# A minibinder against the circadian clock protein KaiB

The starting design is a 94-residue minibinder that lays one of its strands against KaiB, a bacterial circadian clock protein. All structures and binding outcomes here are computational estimates, and none has been measured.

Target sequence: MSTIKLRLYIAGRTATAEKAIRNLHRIASELEQRGEELDIEVNDVLERPQLAEDERILAAPLLIKKLPPPVRRIVGDLSEQEKILIGIDLVTDKGSGDEEA

Starting design: SEAERVAAIMNEVLRRYGLNGVKVQLFRGNYLLIPLGPLTLVARLPPDDPRKEHFRRLREDIKAAAPPELRPVIDEILDIADKWFDEDLERRRQ

Folding the sequences together gives this model.
């Protein structure tokens, strides 16, 4: 099992940001039940604006799966858990495996 | 300032779409935060990223994540940001 590296980027502690954080924790619990090892951070771009530039963030909340490759990005409050797991390539083996350039 | 002028243009767009309770927030003089439903758009002025291809891809992801009724206003807001990106590139090339 490889470590799954997830980064959630928010822009202030809005109601939508709080919802994304709760949904991220639910996703994390599901992955841990499956035996996955996680490296999760929540970062607020208002506290660290350089992150918005480094990660090319134009919208929040934004979830980035950095590891395992390929990198996947999902915008929104993460409310549809199965869609998120598919979108970060953790449920189906290659259904959405296009890399971003 | 230019950031204040751009924010005013974006606020006028929000008003046209009936989003009168939403205002563009200016942060640290060079970031605009635009709360639009479940999303907050983050625009840096002047733009630091000359790679327009990444902007186009992120634009489609933003619209897909947004409620359909907000997609036209998101398009207009992102058009304003894209215009300032192009103008900034012209100034840099002087």
């Amino acid at each position: 099992m490889s470590t799954i590296k997830l980064r959630l980027y928010i822009a202030g502690r809005t109601a939508t940001a709080e919802k994304a954080i709760r949904n991220l924790h639910r996703i994390a619990s599901e992955l841990e039940q499956r035996g996955e090892e996680l490296d999760i951070e929540v970062n607020d771009v208002l506290e660290r604006p350089q992150l918005a530039e480094d990660e090319r963030i134009l919208a929040a909340p934004l979830l980035i799966k950095k590891l395992p490759p390929p990198v996947r990005r999902i915008v929104g409050d993460l409310s549809e858990q199965e869609k998120i797991l598919i979108g970060i390539d953790l449920v189906t083996d290659k259904g959405s495996g296009d890399e971003e350039a | 300032s230019e950031a204040e002028r751009v924010a005013a243009i974006m606020n006028e767009v929000l008003r046209r779409y009936g989003l009168n309770g939403v205002k563009v927030q200016l942060f640290r003089g060079n970031y605009l935060l635009i709360p639009l439903g479940p999303l907050t758009l983050v625009a840096r002025l002047p733009p630091d990223d000359p790679r327009k291809e990444h902007f186009r891809r992120l634009r489609e992801d933003i619209k897909a994540a947004a409620p359909p009724e907000l997609r036209p206003v998101i398009d207009e807001i992102l058009d304003i940001a894209d215009k300032w990106f192009d103008e900034d590139l012209e100034r840099r090339r002087q």

Target residues always carry the label KaiB below, and all others belong to the binder. In the binder's third strand, Thr40 and Val42 form backbone hydrogen bonds with KaiB Ala60 and Leu58, respectively. The second helix adds nonpolar contacts: Phe55 and Leu58 meet KaiB Leu58, Ile62 meets KaiB Ala59, and Ala65 joins the loop residue Leu39 against KaiB Val75.

Elsewhere, Phe27 and Leu33 cover KaiB Leu46, while Arg28 and Tyr31 rest on KaiB Pro49. Salt bridges link Arg44 to KaiB Glu53 and Asp49 to KaiB Arg56, although Asp48 and Arg51 each sit near a target residue of like charge. This design is the first lead.

1. The first design has isoleucine in place of Val42 and valine in place of Leu58. Both original side chains lie against KaiB Leu58, one from the strand and one from the helix. The design is predicted to bind better and becomes the current lead. Ile42 keeps the backbone hydrogen bond and the packing, while Val58 only grazes the target. The larger strand residue may fill the space beside KaiB Leu58 more fully, but neither mutation is tested alone.

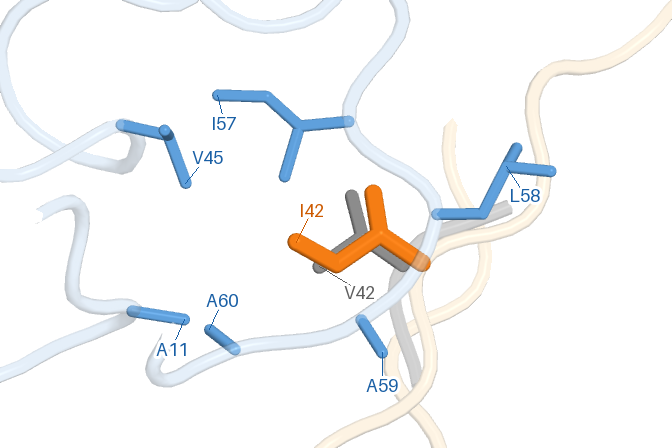
Isoleucine in place of Val42 near KaiB Ala11, Val45 and Leu58, with the old side chain gray, the new one orange and target residues blue. Here and below, any dashes link polar atoms that lie close in one sampled model; the discussion ignores those that don't recur across predictions.

2. Next come glycine in place of Leu39, which touches KaiB Val75, and methionine in place of Arg51, which lies against the similarly charged KaiB Arg56. Predicted affinity is far lower, and the binder cannot be placed reliably. Removing a charge repulsion seems unlikely to do such harm, so the lost leucine side chain is the likelier cause.

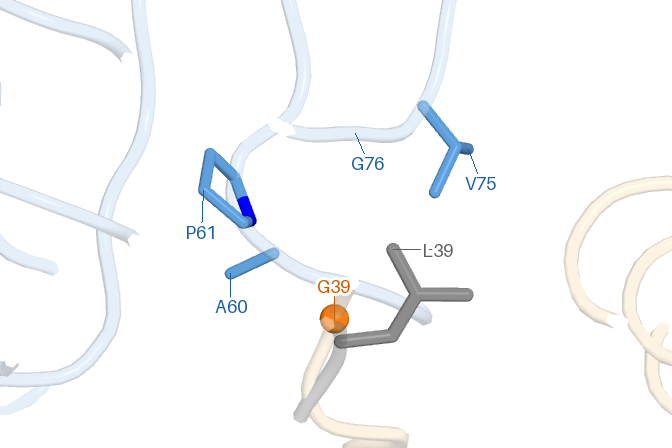
Glycine in place of Leu39, near KaiB Pro61 and Val75.

3. This design puts isoleucine in place of Ala65, the helix residue resting on KaiB Val75. It ranks worse than the current lead. Ile65 still meets that valine, but Thr40 loses contact with KaiB Ala11, and Tyr31 shifts its packing from KaiB Ala52 to KaiB Pro49. The branched side chain may nudge the binder into a poorer fit.

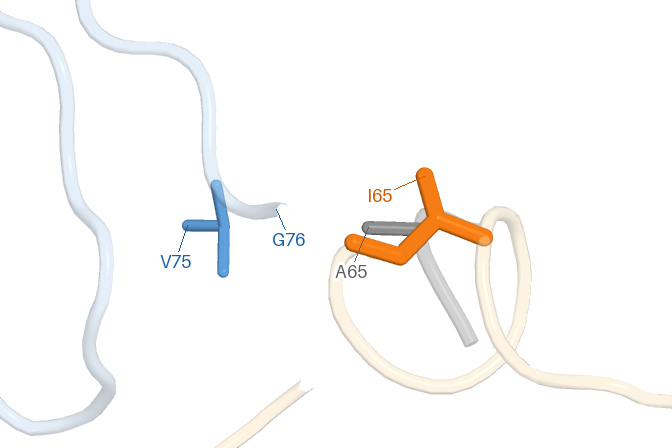
Isoleucine in place of Ala65, beside KaiB Val75 and Gly76.

4. Glycine in place of Arg28 is paired with alanine in place of Leu41. The loop arginine leans on KaiB Pro49, and the strand leucine brushes KaiB Leu58 and Ala59. The pair is expected to hurt greatly, and no dependable bound structure emerges. Lost packing, a looser loop or a less well supported strand could each contribute.

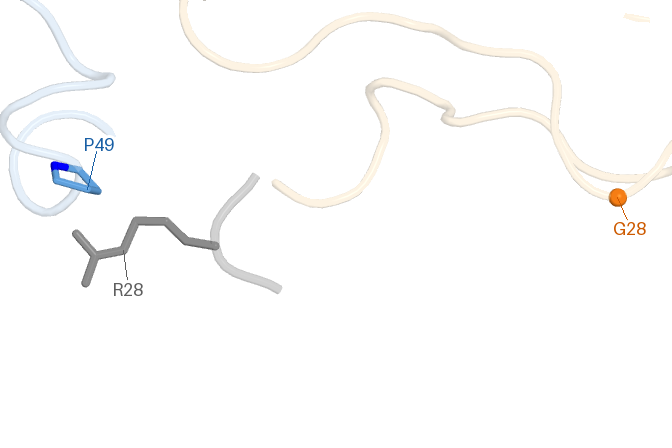
Glycine in place of Arg28 near KaiB Pro49, with the variant laid onto the earlier design's pose.

5. Here the mutations are glutamate in place of Ile42 and threonine in place of Ile62. These isoleucines contact KaiB Leu58 and Ala59, respectively. The design is expected to be a much weaker binder, and its position on the target is uncertain. A charge and a hydroxyl group are probably costly to bury against this nonpolar surface.

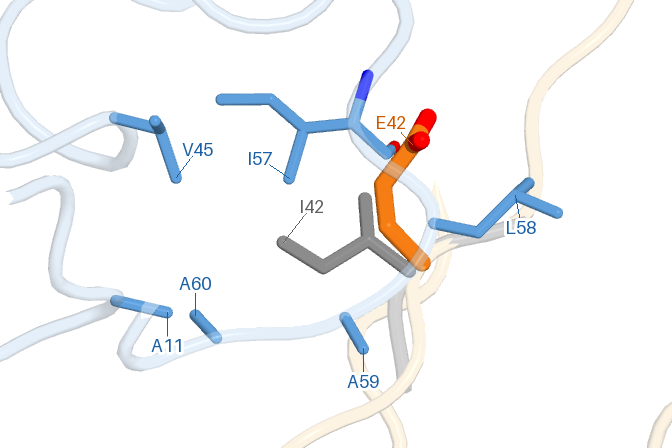
Glutamate in place of Ile42, among KaiB Ala11, Val45 and Leu58.

6. Glutamine in place of Leu39 comes with tyrosine in place of Ile42, changing side chains that meet KaiB Val75 and Leu58. The result ranks far worse, with no trustworthy model of the complex. Glutamine makes a nonpolar contact polar, and tyrosine may be too bulky where the backbones pair. Either could be responsible.

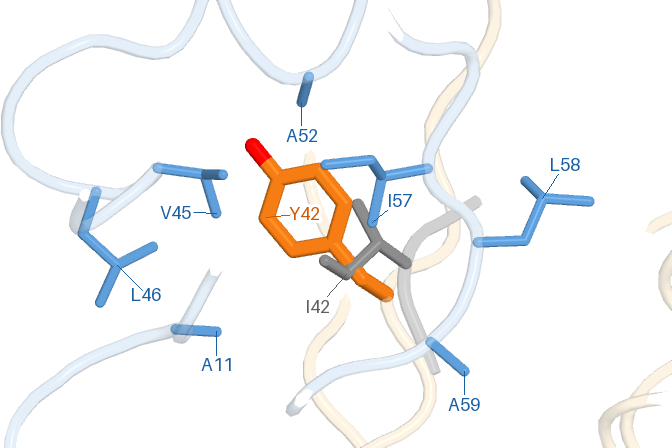
Tyrosine in place of Ile42, near KaiB Val45, Leu46 and Leu58.

7. This design carries serine in place of Gly37, a loop residue just reaching KaiB Thr16, and methionine in place of Leu41, at the edge of KaiB Leu58 and Ala59. It is predicted to bind far worse and finds no convincing placement. Such light contacts do not explain the loss, though the loop may need a backbone shape that glycine adopts most easily.

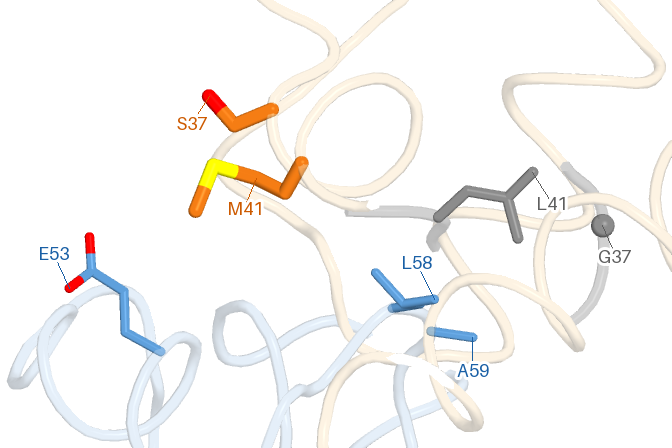
Methionine in place of Leu41 and serine in place of Gly37, laid onto the earlier pose, with KaiB Glu53, Leu58 and Ala59.

8. The single mutation is tryptophan in place of Arg51, the positive loop residue next to KaiB Arg56. Predicted affinity is about the same, so the current lead stays. The ring lies against KaiB Arg56 and Leu58, the Pro38 backbone gains a hydrogen bond to KaiB Thr16, and Leu41 settles onto KaiB Ala59. The like-charge pairing apparently costs little, and added contacts need not improve a design.

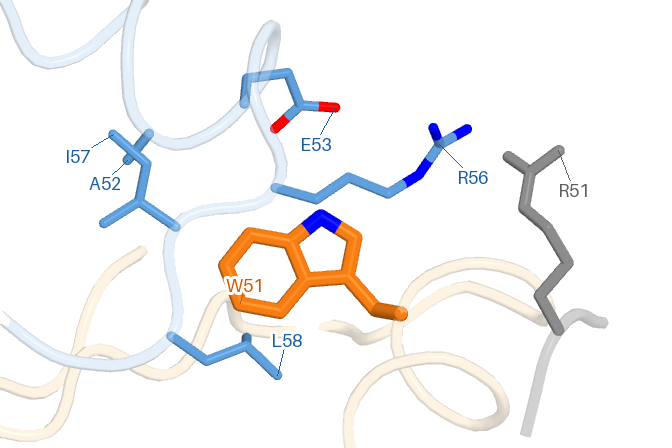
Tryptophan in place of Arg51 near KaiB Arg56 and Leu58, with the old binder laid onto the new pose.

9. Isoleucine in place of Pro38 accompanies alanine in place of Phe55. The proline skims KaiB Thr16, Ala60 and Pro61, while the phenylalanine presses on KaiB Leu58. This design ranks far worse, and its binding mode is unresolved. Losing the aromatic ring plausibly uncovers KaiB Leu58, although the altered loop may also matter.

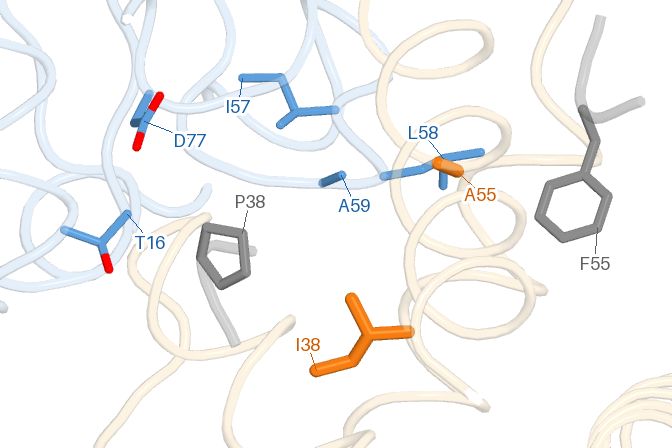
Isoleucine in place of Pro38 and alanine in place of Phe55, laid onto the earlier pose, with KaiB Thr16 and Leu58.

10. Now the binder has phenylalanine in place of Leu41, which lightly touches KaiB Leu58 and Ala59, and valine in place of Ile62, which sits on KaiB Ala59. Together they are expected to hurt. Phe41 remains peripheral, Val62 hardly reaches its partner, and contacts are lost between Tyr31 and KaiB Ala52 and between Ala65 and KaiB Val75. The helix may sit less snugly as a result of either mutation.

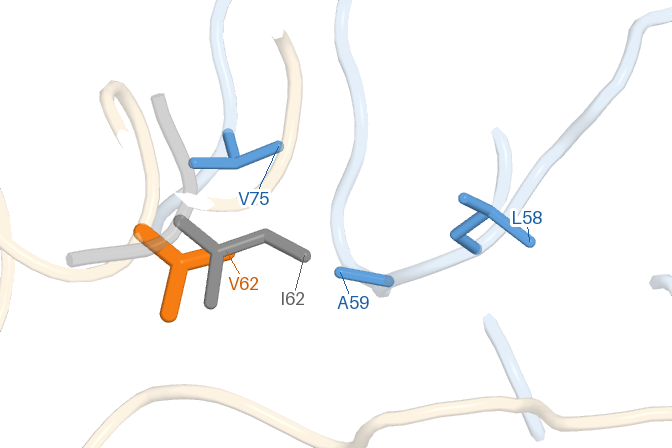
Valine in place of Ile62, near KaiB Leu58, Ala59 and Val75.

11. Lysine in place of Leu39 changes only the loop residue that covers KaiB Val75. Predicted affinity is far lower, with no reliable bound arrangement. This isolates position 39 and suggests that it needs a nonpolar side chain, in agreement with the glycine and glutamine designs.

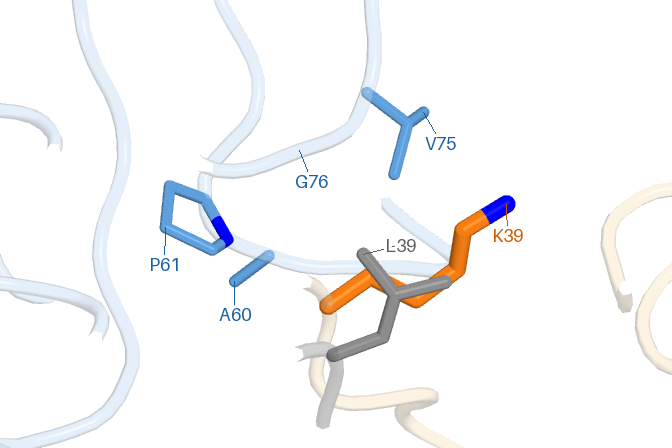
Lysine in place of Leu39, near KaiB Pro61 and Val75.

12. With phenylalanine in place of Ala65, a ring replaces the methyl group that meets KaiB Val75. The design ranks about level with the current lead and is not carried forward. Phe65 reaches KaiB Gly76 and Asp77 instead, Tyr31 gains packing with KaiB Pro49, and the Pro38 backbone bonds to KaiB Thr16. Since isoleucine here ranks worse, shape seems to matter more than size.

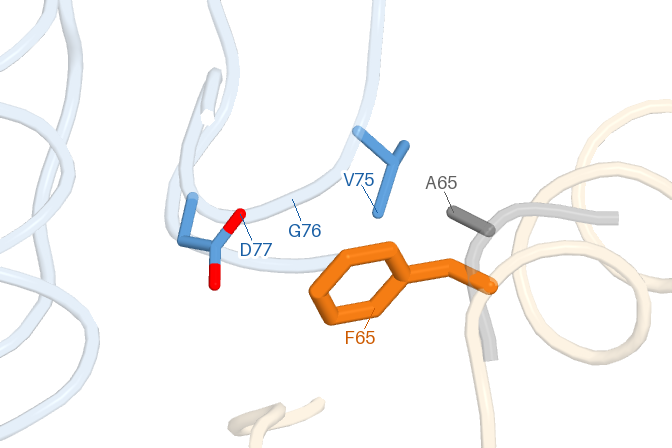
Phenylalanine in place of Ala65, beside KaiB Val75, Gly76 and Asp77.

13. This design has proline in place of Leu45, a loop residue just past the third strand with no persistent target contact. It is predicted to bind far better and becomes the current lead. Pro45 makes no steady contact either, but new packing appears between Tyr31 and KaiB Pro49, Pro47 and KaiB Glu53, and Phe85 and KaiB Leu58. Arg44 loses its packing against KaiB Glu53 while keeping the salt bridge. Proline restricts the backbone, so it may hold the loop in a shape suited to the target.

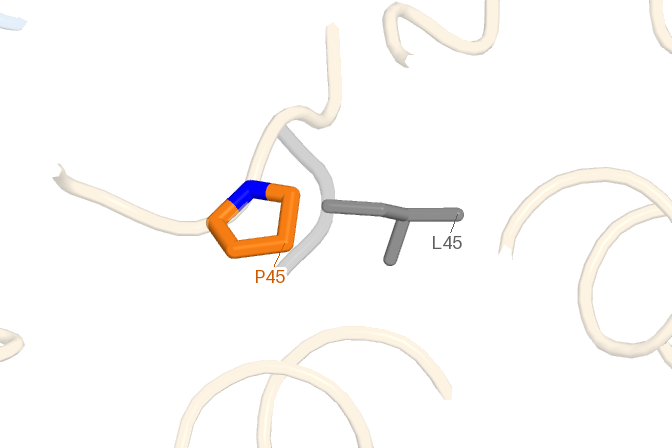
Proline in place of Leu45, with no target residue close enough to be drawn.

14. Aspartate in place of Leu41 is combined with histidine in place of Arg44. The leucine borders KaiB Leu58 and Ala59, and the arginine pairs with KaiB Glu53. A much weaker binder is expected, and the complex cannot be modelled with confidence. Histidine is shorter and mostly neutral, so it probably gives up the salt bridge, while aspartate brings charge to a nonpolar strand position.

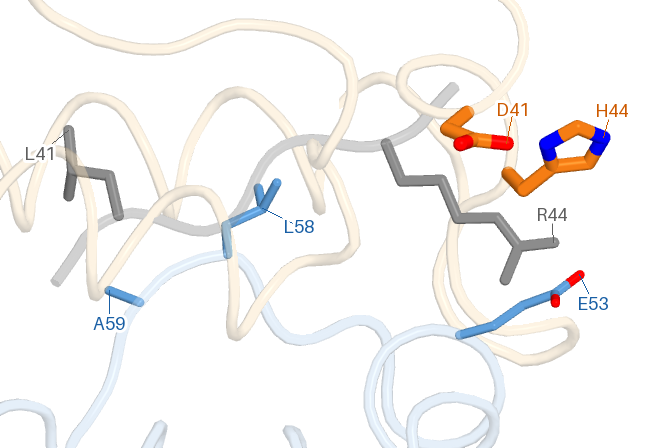
Histidine in place of Arg44 and aspartate in place of Leu41, laid onto the earlier pose, with KaiB Glu53, Leu58 and Ala59.

15. The mutations here are phenylalanine in place of Pro38, which grazes KaiB Thr16, Ala60 and Pro61, and isoleucine in place of Ala43, a strand residue without a lasting target contact. Predicted affinity is higher, and both pass into the current lead. Phe38 brushes KaiB Thr16, Pro61 and Gly76, and Ile43 just reaches KaiB Leu58. The Gly37 backbone gains a hydrogen bond to KaiB Thr16, and Leu39 now also meets KaiB Ala59. Meanwhile, Ile62 and Phe85 lose their packing with KaiB Leu58, as does Ala65 with KaiB Val75. The benefit may come from a reseated loop and strand, but it cannot be assigned to either mutation.

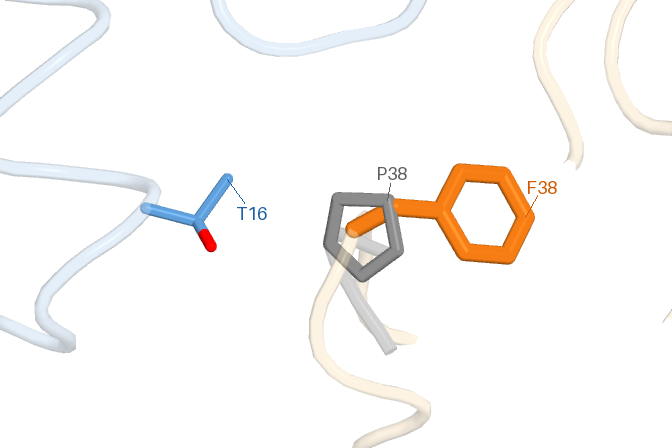
Phenylalanine in place of Pro38, near KaiB Thr16.

16. Histidine in place of Phe38 and lysine in place of Leu41 alter residues in light contact around KaiB Thr16 and Leu58, respectively. The design ranks far worse and has no well-defined position on the target. Those contacts alone do not account for this, but the more polar side chains may disturb the binder's own packing.

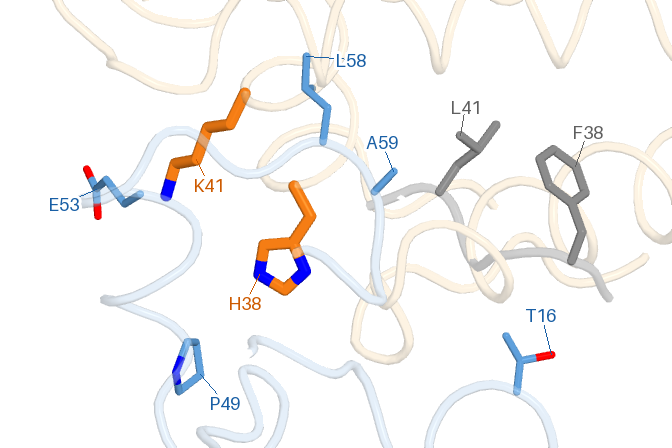
Lysine in place of Leu41 and histidine in place of Phe38, laid onto the earlier pose, with KaiB Thr16, Leu58 and Ala59.

17. The second helix receives lysine in place of His54 and alanine in place of Val58. In the current lead, His54 lies against KaiB Arg56 and hydrogen-bonds to its backbone, while Val58 rests on KaiB Leu58. The design is predicted to bind worse. Lys54 loses the hydrogen bond and scarcely meets the arginine, though Ala58 keeps its contact. Packing is lost between Phe27 and KaiB Pro49, Ile42 and KaiB Leu58, and Arg51 and KaiB Arg56, while Ile62 regains KaiB Leu58 and Ala65 regains KaiB Val75. Charge repulsion from the lysine and the smaller alanine could both be shifting the binder.

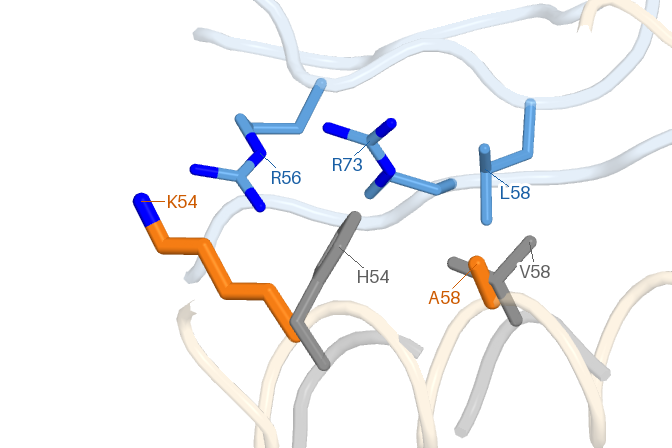
Lysine in place of His54 and alanine in place of Val58, with KaiB Arg56, Leu58 and Arg73.

The best design overall is design 15, which ranks far better than the start. It carries Phe38, Ile42, Ile43, Pro45 and Val58.

Final design: SEAERVAAIMNEVLRRYGLNGVKVQLFRGNYLLIPLGFLTLIIRPPPDDPRKEHFRRVREDIKAAAPPELRPVIDEILDIADKWFDEDLERRRQ

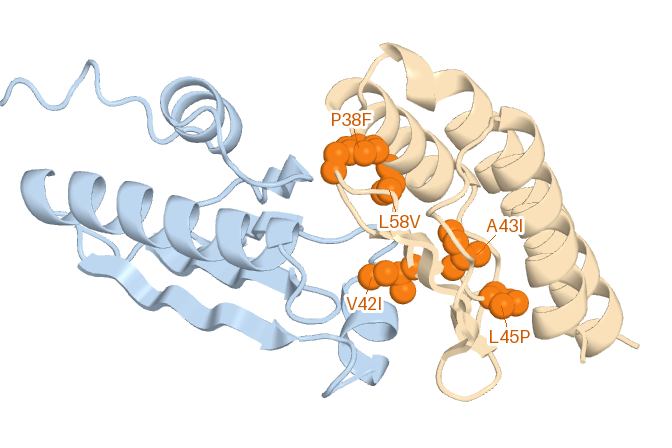
The final complex, with KaiB pale blue, the binder pale orange and the side chains that differ from the start as orange spheres.

The predictions favor a binder that pairs its backbone with KaiB Leu58 and Ala60, through positions 42 and 40, and surrounds that pairing with nonpolar side chains. Leucine at 39, over KaiB Ala59 and Val75, has the most direct support. Ile42, Phe55 and Val58 enclose KaiB Leu58, Ile62 covers KaiB Ala59, and Phe27, Arg28, Tyr31 and Leu33 cover the patch formed by KaiB Leu46 and Pro49. At the polar edge, the best model pairs Arg44 with KaiB Glu53, and Asp48 and His54 with KaiB Arg56.

The predictions also favor proline at 45, probably for loop shape, and phenylalanine at 38 together with isoleucine at 43. They argue against lysine at 39 and isoleucine at 65, and show no gain from the aromatic rings tried at 51 and 65. With less certainty, because the mutations come in pairs, they favor keeping Gly37 and Leu41, avoiding charge or a large ring at 42, and leaving the side chains at 55 and 62 at full size.